# Mutating a helical minibinder against a PilZ domain protein

The target, a PilZ domain-containing protein from Nitrospirota: MQTASQRESVLNVFRRHPRVRAPIPFTCSVARLERRGWFSKPSEDLGVVYDLSLRGVRMSTEAPFKPGDQVSLRLRLPKQAAPADIAVATVRWTKDQIYGLAFKKLTEAAHSRLRKYMALAAGTRF

The starting 66-residue minibinder: NREEEEMVLAEFISALEEQAKTPEQARRKFEQAKEALEYFFPEDVFEELARRLRKAREDLIAELEQ

A model of the two together, with the target as the first chain:
């Protein structure tokens, strides 16, 4: 049987990709990546981000996405000069109007902006 | 803090004004924004921000109905 100290150490290993709750809410633009209806005009909708990691976001939006849908995101990160642009994210789950999205790829620029945001958010959280 | 509250409200209003193209869209998207503010801010702060958000919604709807 492991001690409480060993159990805490094992749990810390599983937190290598921490999720940071946004200390204040911020908006994003979300747009469905069109694969059908080539004559349909792309639509952009508003999202509000609740938390994020380097792997994804949890956000609200009125857009009626379903698991498996692919979207692009523009995250308007607070206190940063430029947004983090996510070319492709996949909807993993939905409950009510809350969505969990997984980033498919991050450019170096987006990765850097997300890391900077997450470092600032962790440092200012009280 | 007060500076962050002002920044959030201004950014939300700006985003909503860009996204809402009909009065019905404005009502729904401002409600989405209000729910987020309620989640993130204590009750007294939320009530003030919600009142200001409602004013912005009313102004936008009046503009859209012209």
């Amino acid at each position: 049987m492991q001690t409480a100290s060993q159990r805490e150490s094992v749990l810390n290993v599983f937190r290598r990709h921490p999720r940071v709750r946004a200390p204040i809410p911020f908006t994003c633009s979300v747009a469905r990546l069109e694969r059908r209806g080539w004559f349909s005009k792309p639509s952009e909708d508003l999202g509000v981000v609740y938390d994020l990691s380097l792997r994804g976001v949890r956000m609200s939006t009125e857009a009626p996405f379903k698991p498996g849908d692919q979207v692009s995101l523009r995250l308007r990160l607070p206190k940063q000069a430029a947004p983090a642009d996510i070319a492709v994210a996949t909807v993993r789950w939905t409950k009510d109007q809350i969505y969990g999205l997984a980033f498919k790829k991050l450019t170096e620029a987006a990765h850097s902006r997300l890391r900077k945001y997450m470092a600032l958010a962790a440092g200012t959280r009280f | 803090n007060r500076e962050e509250e002002e920044m959030v409200l201004a950014e939300f209003i700006s985003a909503l004004e860009e996204q809402a193209k009909t009065p019905e869209q404005a009502r729904r998207k401002f409600e989405q924004a209000k729910e987020a503010l309620e989640y993130f801010f204590p009750e007294d702060v939320f009530e003030e921000l919600a009142r200001r958000l409602r004013k912005a919604r009313e102004d936008l709807i009046a503009e859209l109905e012209q």

The site spans several target strands and their adjoining loops. Target Ile24, Pro25, Leu46, Val48 and Tyr50 offer nonpolar surface, while Thr27, Ser29 and Ser60 offer hydrogen bonds. The target's charges here include acidic Glu44, Asp45 and Glu62 and basic Arg21, Arg76 and Lys79. The binder meets this surface mainly with its first two helices.

All structures and shifts in binding described here come from computation, not experiment. Each variant is made from, and compared with, the best design so far, called the parent sequence.

## The helices and their margins

The first variant combines Q19K and Y39W. Binder Gln19, in helix 1, rests against target Asp45, and binder Tyr39, in helix 2, against target Arg21 and Tyr50. The modelled interface improves, and both mutations are kept. Lys19 forms a salt bridge with target Glu44, hydrogen bonds to Ser29 and lies along Asp45 and Leu46, while Trp39 retains only Tyr50. A lysine plausibly suits this acidic patch, though this variant alone cannot apportion the credit.

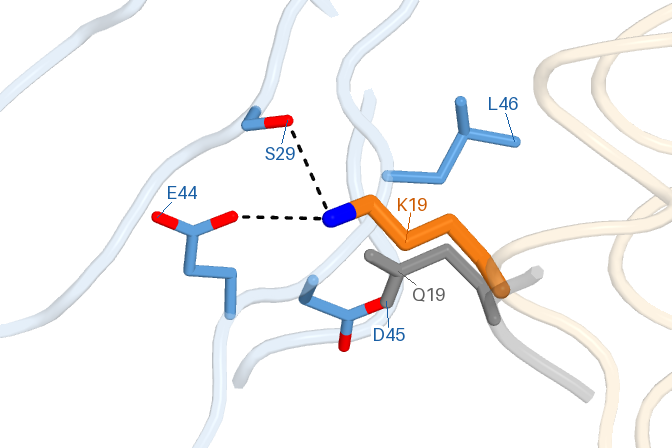
Q19K beside target Ser29, Glu44, Asp45 and Leu46, with the old side chain gray, the new one orange and target residues blue. Throughout, dashed lines are the polar contacts of just the one model drawn; the discussion ignores those that don't recur across predictions.

Next come N1Q, at the binder's N terminus, and V45W, in helix 3. Neither original residue has a steady contact with the target. The modelled interface deteriorates sharply, and the pair is dropped. No reliable binding pose emerges, so contacts cannot explain the loss. A bulky tryptophan might disturb the binder's own fold, but its effect is not separated from that of N1Q.

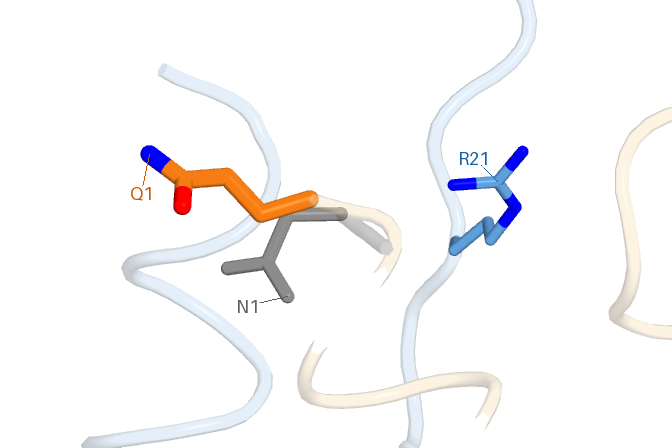
N1Q near target Arg21, with the variant superimposed on the parent pose.

F12Y adds a hydroxyl to binder Phe12, a helix 1 residue nestled against target Pro25, Phe26, Thr27 and Val48. The result is a large deterioration, and phenylalanine stays. The variant cannot be placed on the target with confidence. Probably the ring sits where a hydroxyl finds too little room or no hydrogen-bond partner.

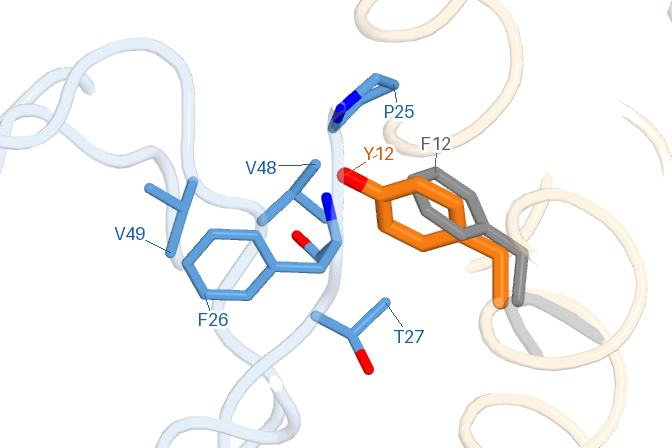
F12Y overlaid on the parent pose, among target Pro25, Phe26, Thr27, Val48 and Val49.

E11D shortens binder Glu11, which hydrogen bonds to target Thr27, and R28Q neutralizes binder Arg28, which forms a salt bridge with target Glu62. Together they make the modelled interface much worse, and neither is retained. The resulting pose is too uncertain to read. Lost reach in helix 1, lost charge pairing in helix 2, or both could be responsible.

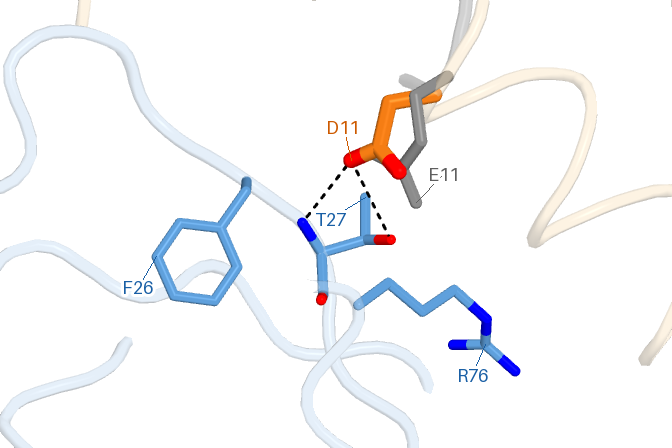
E11D with target Phe26, Thr27 and Arg76.

## Helix 2 beside target Tyr50

W39Y returns binder Trp39, which leans on target Tyr50, to tyrosine. The modelled interface improves, giving a new parent sequence that differs from the start only by Q19K. Tyr39 still meets Tyr50, although binder Ala36 no longer does. The earlier gain can now be assigned to Lys19. The smaller ring seems to fit better here, for reasons the contacts leave unclear.

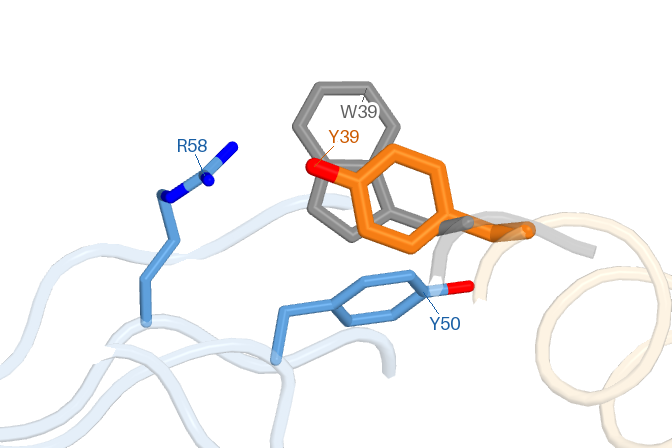
W39Y next to target Tyr50 and Arg58.

Binder Glu35, which only grazes target Tyr50, becomes proline in E35P. The modelled interface deteriorates, so the parent sequence stands. Pro35 grazes the same ring, but contacts shift elsewhere: binder Glu4 and Met7 lose target Lys79, and binder Phe12 loses Phe26. Proline lacks the backbone amide hydrogen that a helix uses, and it likely distorts helix 2 enough to alter how the binder sits.

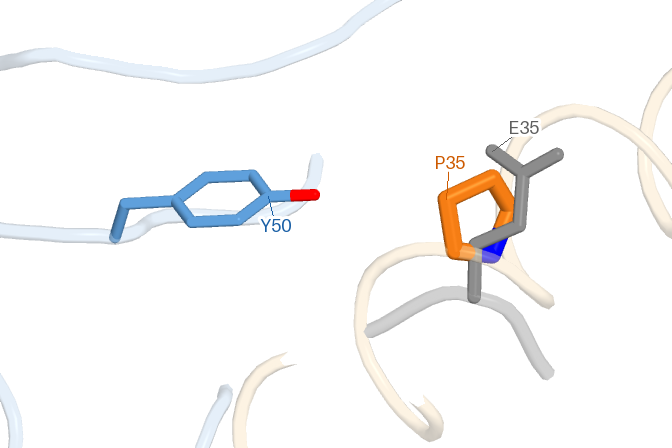
E35P alongside target Tyr50.

## Helix 1 near target Arg76 and Thr27

E18R reverses the charge of binder Glu18, which forms a salt bridge with target Arg76 but also lies near acidic Glu44. This improves the modelled interface and is carried forward. Arg18 touches Arg76 despite their like charges, and binder Glu4 and Glu11 lose polar contacts, so the gain is not obvious from the structure. Relief of repulsion from target Glu44 may outweigh these costs.

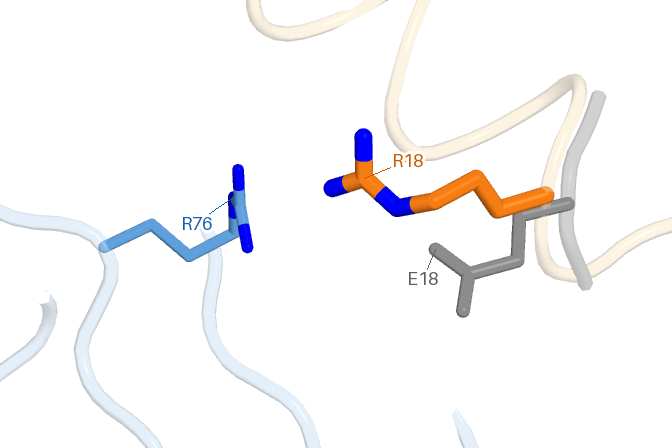
E18R and target Arg76.

F12N and A15H arrive together. Binder Phe12 covers target Pro25, Phe26, Thr27 and Val48, and binder Ala15, a turn away, touches Thr27. The modelled interface deteriorates severely, and both are discarded. No dependable pose is found. Asparagine gives up the ring's nonpolar surface and histidine adds bulk at a close approach, so either could be at fault.

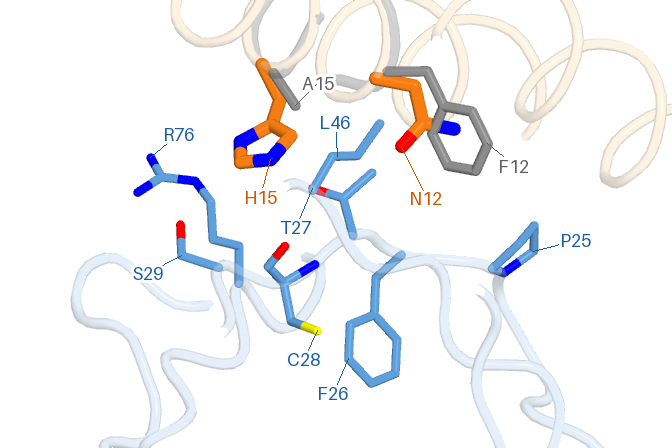
F12N and A15H superimposed on the parent pose, near target Pro25, Phe26, Thr27, Ser29 and Leu46.

## Helix 2 over target Leu46

A33L enlarges binder Ala33, which makes no lasting contact with the target. An improvement in the modelled interface follows, and Leu33 joins the parent sequence. It reaches target Leu46, as binder Lys29 now does too. Binder Glu11 regains its hydrogen bond to Thr27, while Phe12 loses target Phe26 and Val48. The likely benefit is better burial of the nonpolar Leu46 side chain.

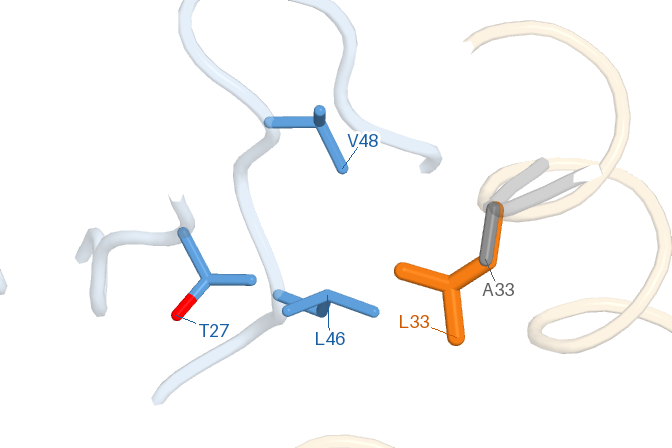
A33L facing target Thr27, Leu46 and Val48.

Q32S shortens binder Gln32, which hydrogen bonds to the backbone of target Leu46 and Ser60 and to the Ser60 side chain, while lying against Leu46 and Val48. The modelled interface deteriorates, and glutamine remains. Ser32 only brushes Ser60. Although polar, serine appears too short to supply either the hydrogen bonds or the packing.

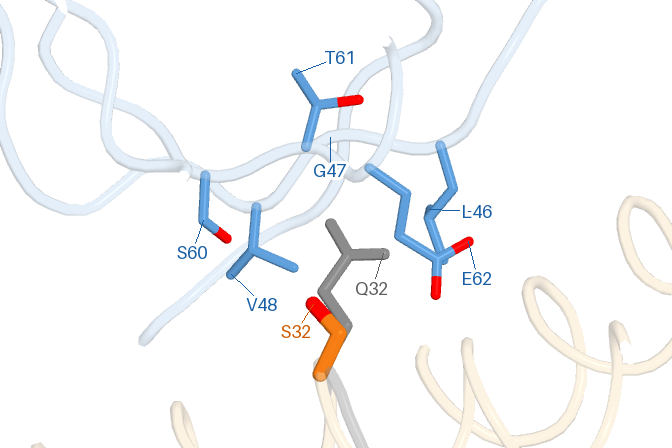
Q32S with target Leu46, Val48, Ser60 and Glu62.

L33I replaces binder Leu33, the partner of target Leu46, with its isomer. Here the modelled interface worsens, and leucine is kept. Ile33 still touches Leu46, and binder Phe12 even recovers target Phe26, so the contacts do not account for the result. Branching at the beta carbon may fit this helical position less comfortably.

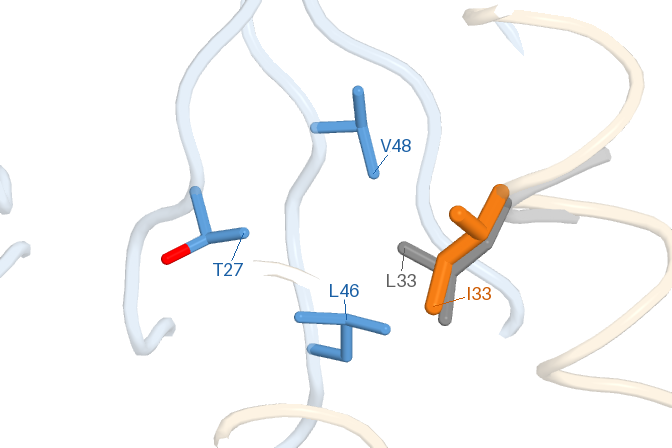
L33I opposite target Thr27, Leu46 and Val48.

## The acidic patch and the surface around target Pro25

K19E reverses the charge of binder Lys19, which engages target Ser29, Glu44, Asp45 and Leu46. With it, F40I replaces binder Phe40, whose ring extends from helix 2 across target Ala22 through Pro25 and Tyr50. The modelled interface deteriorates greatly, leaving the parent sequence unchanged. The binder has no trustworthy placement. Repulsion from the acidic patch and loss of the broad ring are both plausible causes.

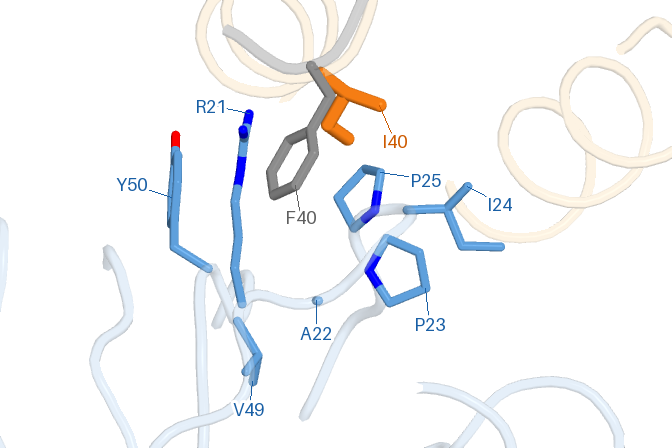
F40I overlaid on the parent pose, beside target Arg21 through Pro25, Val49 and Tyr50.

E35Q removes the charge from binder Glu35, at the fringe of target Tyr50. The modelled interface is essentially unchanged, and the mutation is not adopted. Gln35 makes the same glancing contact. Charge seems unimportant here, which supports a backbone explanation for the proline result.

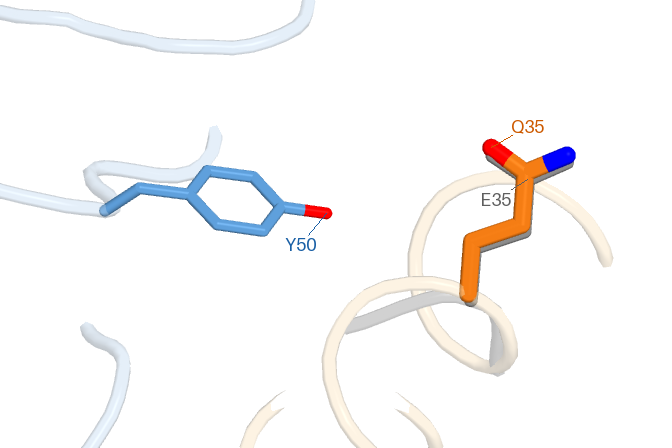
E35Q near target Tyr50.

K19W is paired with L33R. Binder Lys19 holds the salt bridge to target Glu44 and the hydrogen bond to Ser29, and binder Leu33 sits against Leu46. A steep deterioration of the modelled interface rules the pair out. Trp19 touches target Glu44 and Leu46 without either polar bond, and Arg33 lies on Val48 instead of Leu46. Losing a charge pair and putting a charge on nonpolar surface could each contribute.

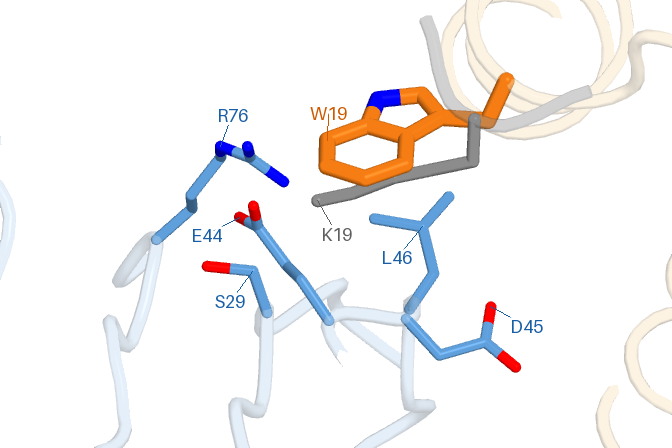
K19W among target Ser29, Glu44, Asp45, Leu46 and Arg76.

In M7L, the residue replaced is binder Met7, which lies against target Lys79 from helix 1. The modelled interface holds steady, and the parent sequence keeps methionine. Leu7 makes only faint contact with target Ile24, Pro78 and Lys79, suggesting that close packing at this edge adds little.

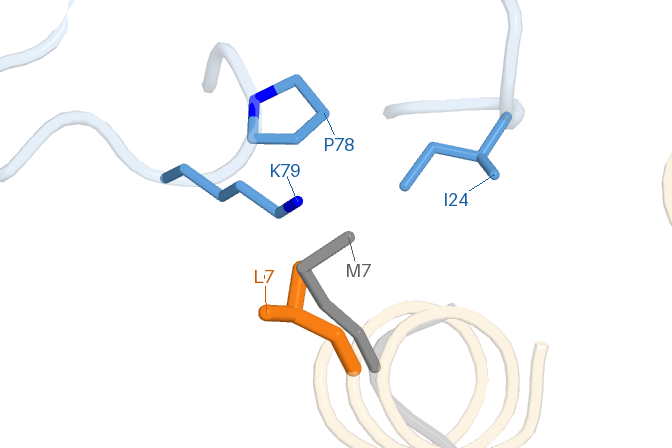
M7L with target Ile24, Pro78 and Lys79.

F40S changes only binder Phe40, the ring spanning target Ala22 through Pro25 and Tyr50. The modelled interface deteriorates sharply, and the variant is set aside. Ser40 reaches just Pro25, and binder Val8 loses target Ile24. This loop apparently needs a broad nonpolar cover that serine cannot provide.

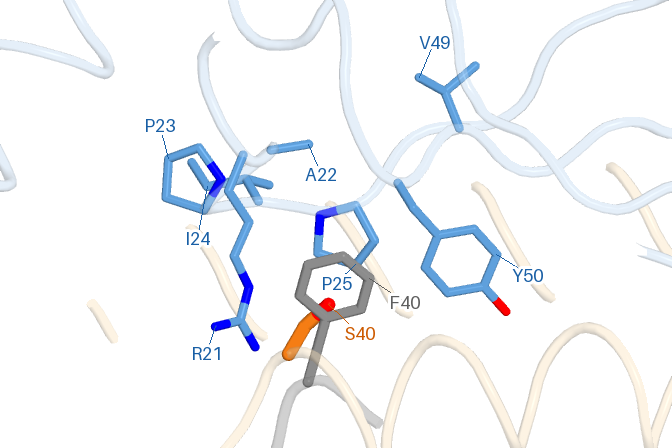
F40S beside target Arg21 through Pro25, Val49 and Tyr50.

## Target Arg76 and the strand surface

R18Y puts a neutral aromatic residue in place of binder Arg18, which sits close to the like charge of target Arg76. There is no appreciable change in the modelled interface, so arginine stays. Tyr18 has no steady partner. Binder Glu11 gains a salt bridge to Arg76, while binder Lys19 loses target Ser29 and Asp45. Since tyrosine does about as well as arginine, the E18R gain probably comes from removing glutamate.

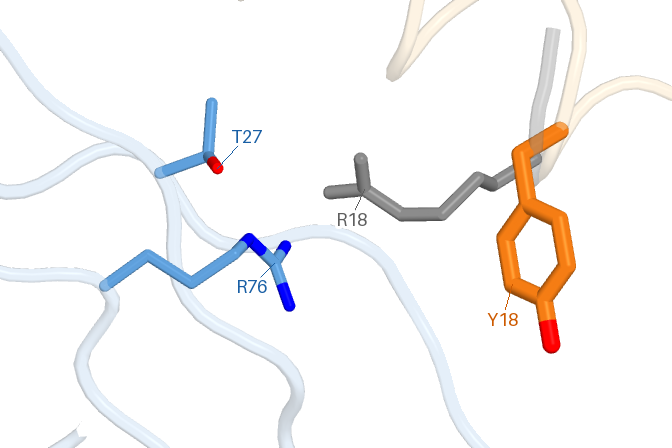
R18Y near target Thr27 and Arg76.

Q32L and L33V alter neighbors in helix 2: binder Gln32, hydrogen bonded to target Leu46 and Ser60, and binder Leu33, resting on Leu46. The modelled interface comes out about level, and the pair is not carried forward. Leu32 lies against target Leu46, Val48, Ser60 and Thr61, while Val33 only skims Leu46 and Val48. Nonpolar packing may stand in for the hydrogen bonds, though one mutation could be masking the other's cost.

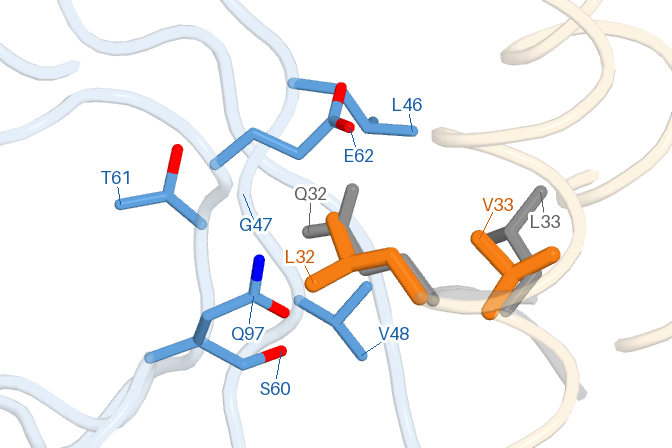
Q32L and L33V with target Leu46, Val48, Ser60 and Thr61.

## The whole interface

The best design carries E18R, Q19K and A33L. Its modelled interface is far better than the starting one and is predicted with confidence.

Its sequence: NREEEEMVLAEFISALERKAKTPEQARRKFEQLKEALEYFFPEDVFEELARRLRKAREDLIAELEQ

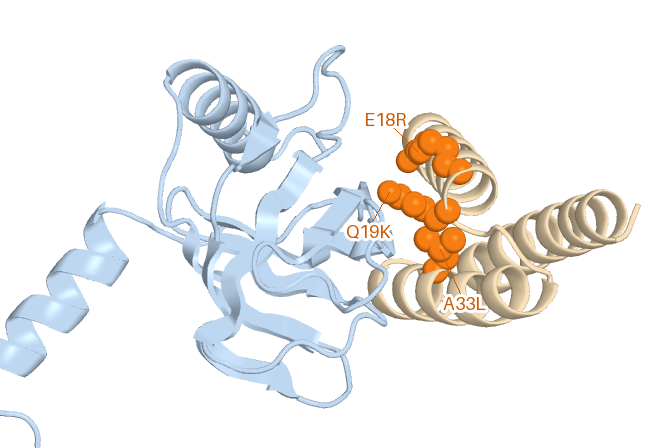
The final complex, with the target pale blue, the binder pale orange and side chains that differ from the start as orange spheres.

The predictions favor phenylalanine at binder positions 12 and 40, both against target Pro25, and leucine at 33 to cover target Leu46. Binder position 32 appears to need enough length to reach target Leu46, Val48 and Ser60. Glutamine serves, and leucine is tolerated in combination with Val33. Beside target Tyr50, tyrosine is preferred to tryptophan at binder position 39.

Around this core, the favored designs meet the target's acidic patch with positive charge: binder Lys19 pairs with Glu44, Arg28 with Glu62, and Lys29 with Asp45 and Glu62. Binder Glu11 hydrogen bonds to target Thr27. Of these polar residues, only Lys19 has its benefit isolated. There is more freedom at binder position 7 (methionine or leucine), 18 (arginine or tyrosine) and 35 (glutamate or glutamine).

The predictions disfavor glutamate at binder position 18, proline at 35, isoleucine at 33 and serine at 32, and they strongly disfavor adding a hydroxyl to Phe12 or trading the Phe40 ring for a small polar side chain.